# Substitutions in a minibinder against a type III effector

The starting design was a 67-residue minibinder that set a strand and a helix against a type III effector from Gammaproteobacteria. All structures and binding outcomes described here were predicted by computation, and none was measured.

Target sequence: MPVVTDNMTACIAVACAAERSDPYTGERMPGAQVRVFHLLPFNHEELQPENIIASIRDYIHDVRAKGLTMRVAMYGGDRVGDFSVSTAEALEDLFENEAIPVEFNETCANRNSEALLGAVILNDYSTQFIKQLVAA

Starting binder: MSNYYERGAVLQVEDGKPKPLTSYIDGSSKKEKEKYIRNFLLAVKKQLGIKLSEKEIEELIKEALKQ

A model of the two together, with the target as the first chain:
């Protein structure tokens, strides 16, 4: 079992929300999915940014294979850290290349407070992201 | 070993009843999971105005911890 020190100032969180809509009416339908990835920093030698990006790319393709439409939100990272900046840039490139909307991108900010990032599937089958700062 | 771990809380509402989904990588204590889920549900209640009683929150936490 790897020992993971939670360095939340260096971790990037990616919340993914995928919705199902009727292709003719646009009406929301059952089948929405949400996930939240916490991406470990580069200073963990066994982890590589390209493997992280590949994992999320695979998820994008899996979501599309199910006929869902995805959007994302991003939070975290250290603005002076090589891993955080490189990973955030790679994620931005990935989502741009895959035409995935980014609802908000609060990565590599001046001050990274610990935050909860999550998602909700509502009774009308829509989705919402939850970001809540947590006091230190 | 994964390049990430999944640390998120999901609330799904069906037929007016909430159904939470939570994923954690091994190594998170039960107490840490409970704290995270509770904070998430309180944030959902406050930010989205969803009615969640304290009994419902405790039941959702209990079910989430079975995973």
């Amino acid at each position: 079992m790897p020992v993971v020190t939670d360095n939340m100032t260096a971790c990037i969180a990616v919340a993914c929300a995928a919705e199902r809509s009727d292709p003719y009416t646009g009406e929301r339908m059952p089948g929405a999915q949400v996930r939240v990835f916490h991406l470990l920093p580069f200073n963990h030698e066994e982890l590589q940014p390209e493997n992280i990006i590949a994992s999320i790319r695979d998820y994008i393709h899996d979501v599309r294979a199910k006929g869902l439409t995805m959007r994302v939100a991003m939070y975290g990272g250290d603005r002076v850290g090589d891993f955080s900046v490189s990973t955030a840039e790679a994620l931005e490139d990935l989502f741009e290349n895959e035409a995935i909307p980014v609802e908000f991108n609060e990565t590599c900010a001046n001050r990274n407070s610990e935050a909860l990032l999550g998602a909700v599937i509502l009774n009308d089958y829509s989705t919402q992201f939850i970001k809540q700062l947590v006091a230190a | 070993m994964s390049n990430y771990y999944e640390r998120g809380a999901v609330l799904q509402v069906e037929d007016g009843k909430p159904k939470p989904l939570t994923s954690y990588i091994d190594g998170s204590s039960k107490k840490e999971k409970e704290k995270y889920i509770r904070n998430f549900l309180l944030a959902v209640k406050k930010q989205l105005g969803i009615k969640l009683s304290e009994k419902e929150i405790e039941e959702l936490i209990k079910e989430a911890l079975k995973q």

The binder's first strand paired with target strands through backbone hydrogen bonds: Y5 with target H38, R7 with target V36, and A9, L11 and V13 along target A119 and I121. From the binder's helix, Y36, F40, V44 and L48 covered a largely nonpolar surface that included target L116, V120 and I130.

Each variant was compared with the baseline, meaning the best design up to that point. Target residues are labelled as such, and all others belong to the binder.

## Q12M, F40L and V44H

The prediction placed Q12M, F40L and V44H below the starting baseline. Q12 on the strand had rested against target I121, while F40 and V44 on the helix shared target V120 and I130. The variant had no reliable pose. A smaller side chain at 40 and a polar one at 44 may have covered this hydrophobic patch poorly.

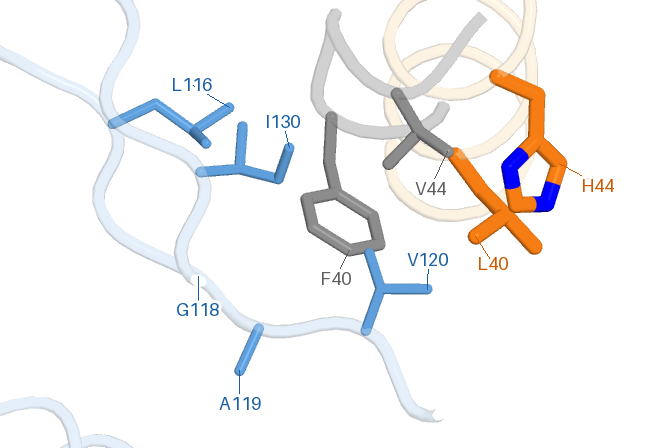
F40L and V44H overlaid on the earlier pose near target L116, V120 and I130, with old side chains gray, new ones orange and target residues blue. In every panel, a dashed line is a polar contact in that particular model; a bond that most other predictions lack is treated as absent in the text.

## Y4W, Y5R and N39L

The combined effect of Y4W, Y5R and N39L was predicted to be favorable for binding. On the helix, N39 had only grazed target L116, whereas L39 packed against target L116, Q132 and V134, a mostly nonpolar setting that suits leucine.

The pose shifted. On the strand, Y4 had contacted target R35, F37 and S55, but W4 lay against target M8. Y5 had paired with target H38, but R5 merely brushed target E114, and R7 lost its pairing with target V36. Better helix packing may have outweighed these losses, though no substitution was tested alone. This variant became the baseline.

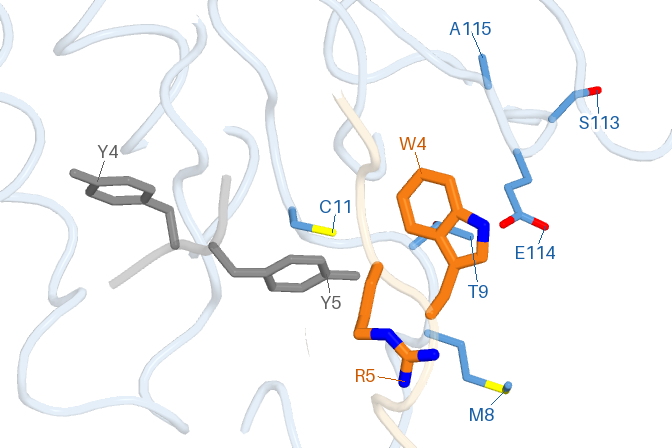
Y4W and Y5R near target M8 and E114, with the old binder overlaid on the new pose.

## A9G, L48V and I50D

The A9G, L48V and I50D variant was predicted to engage the target less strongly than the baseline. In a shifted pose, strand position 9 lost its backbone bond to target A119, as did L11 to target I121. The shorter V48 on the helix traded target V120 for target L122, and loop residue D50 lost isoleucine's light touch on target L122. Glycine's flexibility may have loosened the strand.

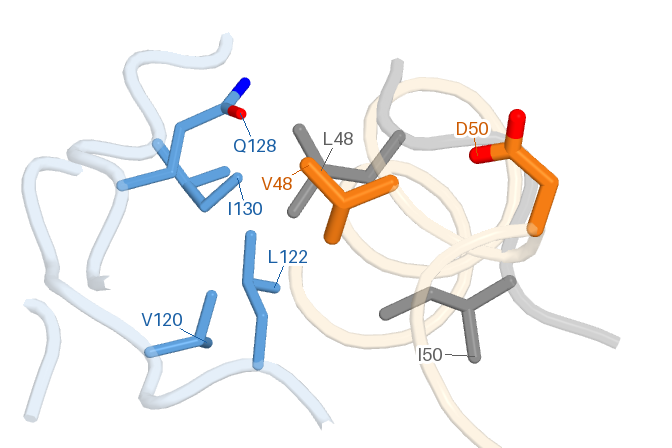
L48V and I50D beside target V120, L122, Q128 and I130.

## R7I, A9I and K35R

Modelling put R7I, A9I and K35R about level with the baseline, which was retained. Isoleucine at strand position 7 removed a salt bridge to target E114 and only skimmed the target's N-terminus. With the pose shifted, I9 lacked alanine's backbone bond to target A119. On the helix, R35 lightly touched target V134 and A135, where lysine had made no steady contact. New packing of F40 on target V120 may have helped offset the losses.

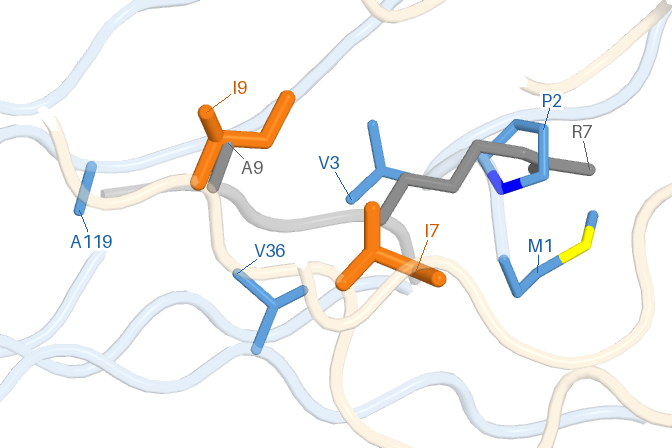
R7I and A9I near target M1, P2, V3 and A119, with the old binder overlaid on the new pose.

## M1F, G8L and G16Y

Together, M1F, G8L and G16Y were unfavorable for predicted binding. M1 had made no lasting contact, G8 on the strand had lain close to target V36 and L117, and G16 in a loop had formed a backbone hydrogen bond to target N123. No dependable pose emerged, so crowding by large side chains at the former glycines remained only a possibility.

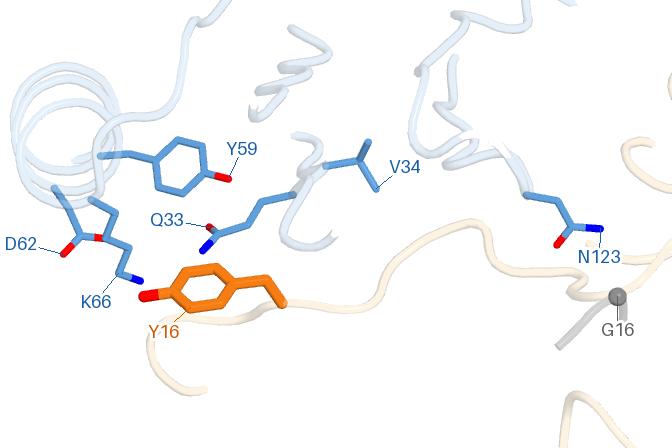
G16Y overlaid on the earlier pose near target V34, Y59 and N123.

## R7N, V13N and L39H

With R7N, V13N and L39H, the binder was expected to engage the target far less strongly than the baseline. R7 had supplied the salt bridge to target E114, V13 had packed on target L122 and N123, and L39 had covered target L116 and V134. The variant could not be placed with confidence. Removing a charge while making two packing residues polar plausibly weakened both strand and helix contacts.

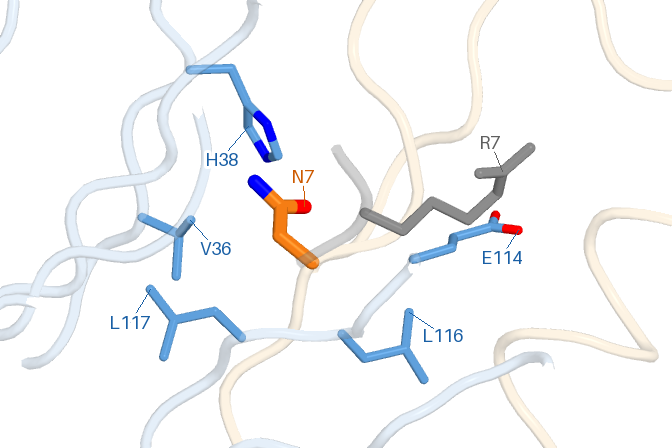
R7N overlaid on the earlier pose near target V36, H38 and E114.

## E6H, G16M and Q47E

The calculation ranked E6H, G16M and Q47E far below the baseline. E6 on the strand had contacted target A13 and H38, G16 had bonded to target N123, and Q47 on the helix had hydrogen-bonded to target Q132 and the backbone of target K131. Glutamate lacks glutamine's hydrogen-bond donor, which may have mattered, but there was no trustworthy pose to check.

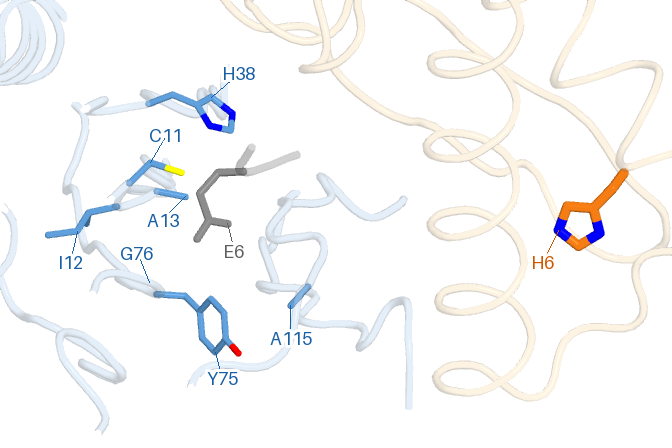
E6H overlaid on the earlier pose near target A13, H38 and Y75.

## L11I, V13M and L39F

The computed effect of L11I, V13M and L39F on binding was unfavorable. On the strand, I11 kept its pairing with target I121 but lost that with target A119, while M13 preserved valine's contacts. On the helix, F39 reached target P2 in place of target V134, which Y36 also left. Reduced pairing and rearranged helix packing could each have contributed.

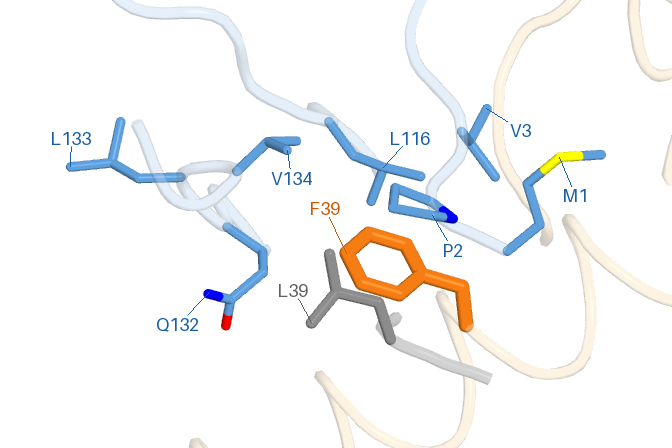
L39F among target P2, L116, Q132 and V134.

## E14I, Y24L and L48F

The E14I, Y24L and L48F variant was modelled as binding far less strongly than the baseline. Loop residue E14 had hardly touched target N123, and Y24 on the second strand had no steady target contact, but L48 had fitted against target V120, Q128 and I130. No convincing pose was found. Phenylalanine may have been too bulky there, or the other substitutions may have disturbed the binder's fold.

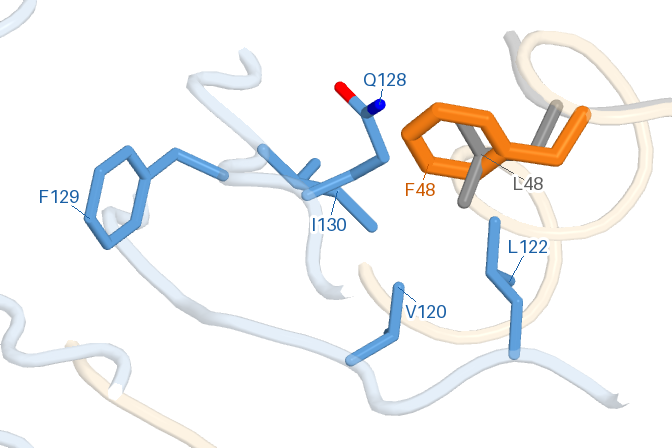
L48F beside target V120, Q128 and I130.

## G8T, A9I and K35R

The prediction put G8T, A9I and K35R far above the baseline. Where glycine had made only glancing contacts, T8 packed on target R35 and hydrogen-bonded to the backbone of target V36. I9 kept the pairing with target A119, and the binder's R35 formed a salt bridge from the helix to target E114.

The pose shifted, bringing new hydrogen bonds from N3 to target L40 and I52 and from W4 to target S55, while some helix packing on target Q132 and V134 was lost. Threonine and isoleucine are beta-branched and favor extended backbones, so they may have steadied the strand. A9I and K35R had given no gain alongside R7I, which suggested that adding T8, keeping R7, or both mattered. This variant became the baseline.

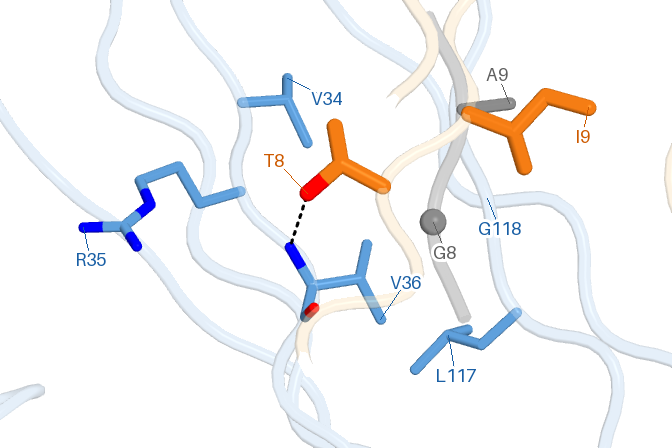
G8T and A9I near target V34, R35 and V36, with the old binder overlaid on the new pose.

## S2K, S23A and Y36L

S2K, S23A and Y36L had an unfavorable effect on modelled binding. Position 2 stayed at the fringe, near target L40, and position 23 stayed out of contact. Y36 on the helix had packed on target E114 and L116 and hydrogen-bonded to the backbone of target L117, whereas L36 only grazed target L116 and V134. Losing tyrosine's reach and hydroxyl was the likeliest explanation.

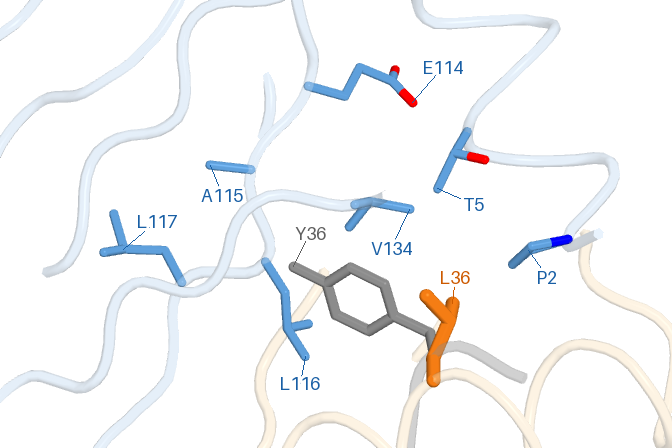
Y36L beside target E114, L116, L117 and V134.

## L11Y, E14Q and S28T

The binder carrying L11Y, E14Q and S28T was predicted to hold the target far less strongly than the baseline. Y11 lost the backbone bond to target A119. In the loops, Q14 gained a backbone hydrogen bond to target N123, but T28 lost serine's bond to the backbone of target T5. The pose moved, and W4 left target F37 and S55. A bulky ring in mid-strand may have disturbed the alignment.

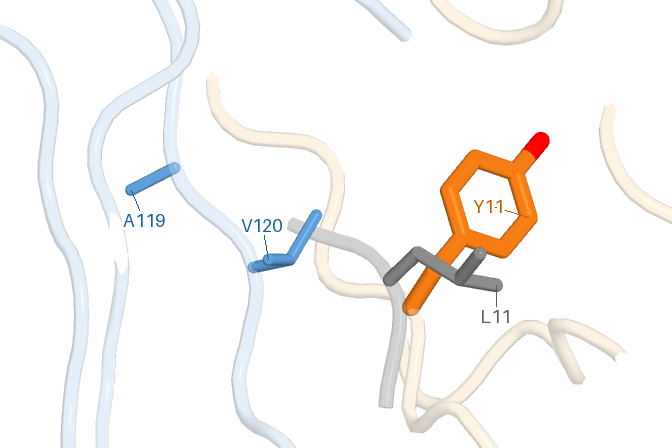
L11Y next to target A119 and V120.

## E6M, L11M and Y36F

Modelling placed E6M, L11M and Y36F far below the baseline. M6 exchanged a salt bridge with target R35 for packing on target C11, A13 and Y75. M11 retained its pairing, and F36 kept its packing but, lacking a hydroxyl, lost the bond to target L117. In the shifted pose, R7 paired with target A115 and L117 while N3 and W4 lost contacts. The missing polar interactions may have helped position the binder.

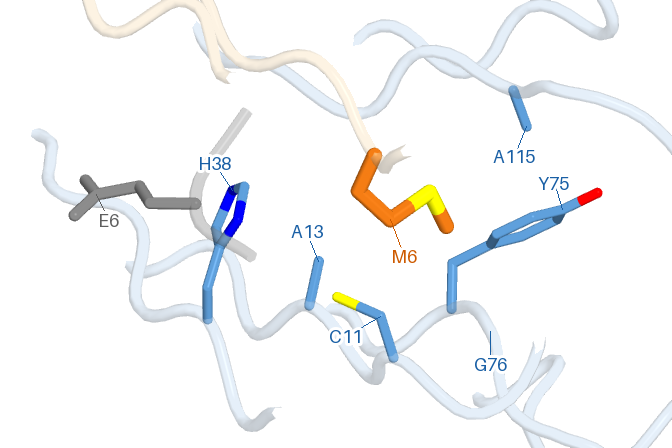
E6M near target C11, A13 and Y75, with the old binder overlaid on the new pose.

## I9P, E32L and F40R

The expected effect of I9P, E32L and F40R on binding was strongly unfavorable. I9 had paired with target A119, F40 had covered target L116, G118, A119 and I130, and E32 on the helix had touched target D6. No reliable pose resulted. Proline lacks the backbone NH used in strand pairing, and arginine is costly to bury, which probably outweighed any relief of repulsion between E32 and target E114.

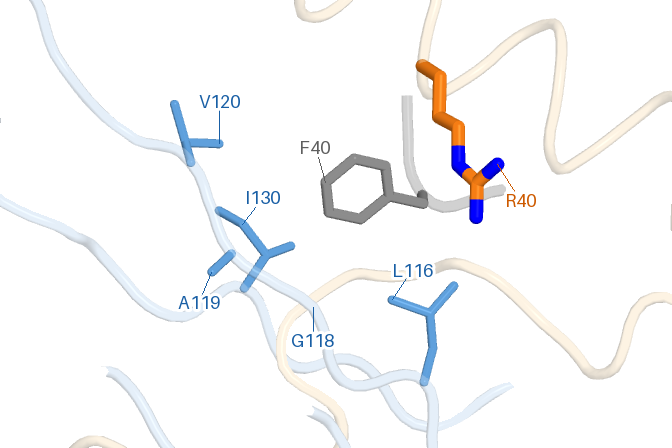
F40R overlaid on the earlier pose near target L116, G118, A119 and I130.

## L11I, S28T and L48S

The L11I, S28T and L48S variant engaged the target far less strongly than the baseline in the prediction. I11 lost its pairing with target A119 and I121, T28 lost the bond to target T5, and S48 only skimmed the patch around target V120 that leucine had filled. The pose shifted, and N3 and W4 lost contacts too. A small polar side chain probably anchored the helix end poorly, though the strand changes could have mattered as much.

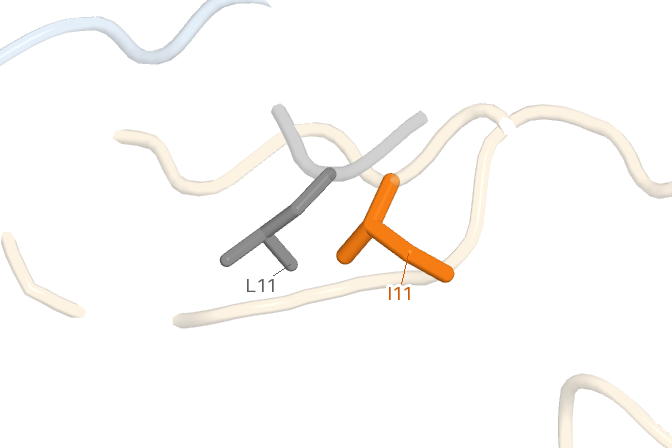
L11I with the old binder overlaid on the new pose and no target residue near enough to draw.

## R7I, S28L and Y36L

The calculation put R7I, S28L and Y36L far below the baseline. R7 had packed on target M8 and H38, paired with target V36 and formed a salt bridge with target E114, whereas I7 packed only on target L116. L28 and L36 lost the hydrogen bonds to target T5 and L117, respectively, and the pose shifted. Nonpolar side chains apparently could not replace these directional interactions.

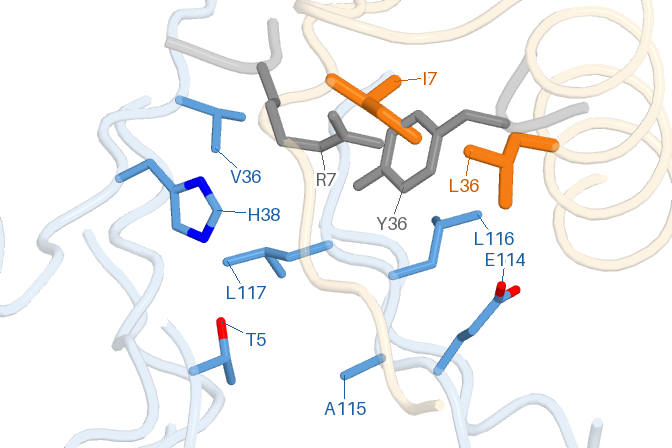
R7I and Y36L among target V36, H38, E114, L116 and L117.

## The resulting design

The best design carried Y4W, Y5R, G8T, A9I, K35R and N39L. It ranked far above the start in predicted binding, with a confidently modelled interface.

Final binder: MSNWRERTIVLQVEDGKPKPLTSYIDGSSKKEKERYIRLFLLAVKKQLGIKLSEKEIEELIKEALKQ

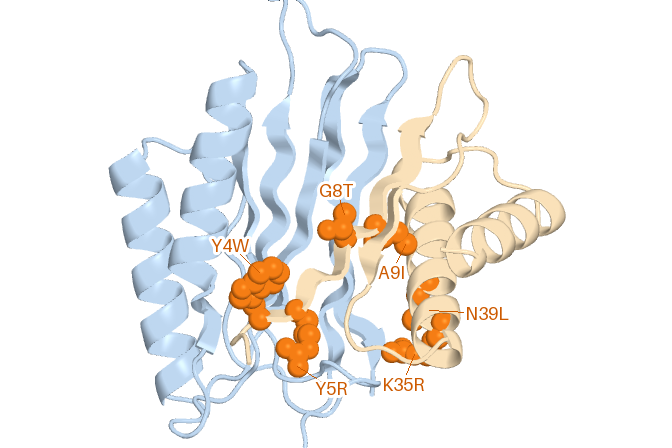
The final complex, with the target pale blue, the binder pale orange and side chains that differ from the start as orange spheres.

## What this target wants from a binder

The predictions favored a long paired strand, with N3, R5 and R7 along target L40, H38 and V36, and I9, L11 and V13 along target A119 and I121. In the best design, this strand offered an aromatic W4 to target F37 and I52 and was beta-branched at 8 and 9. Charges were complementary, with E6 facing target R35, and the binder's R7 and R35 facing target E114.

On the helix, the predictions favored hydrophobic L39, F40, V44 and L48 over target V134, L116, V120 and I130, with tyrosine at 36 and glutamine at 47 hydrogen-bonding to the target backbone.

Because substitutions came in groups, individual preferences remained inferences. The predictions argued against glycine or proline at 9, replacing leucine at 11 or 48, placing polar or charged groups on the hydrophobic helix face, and removing the polar contacts at 6, 7, 28 and 36.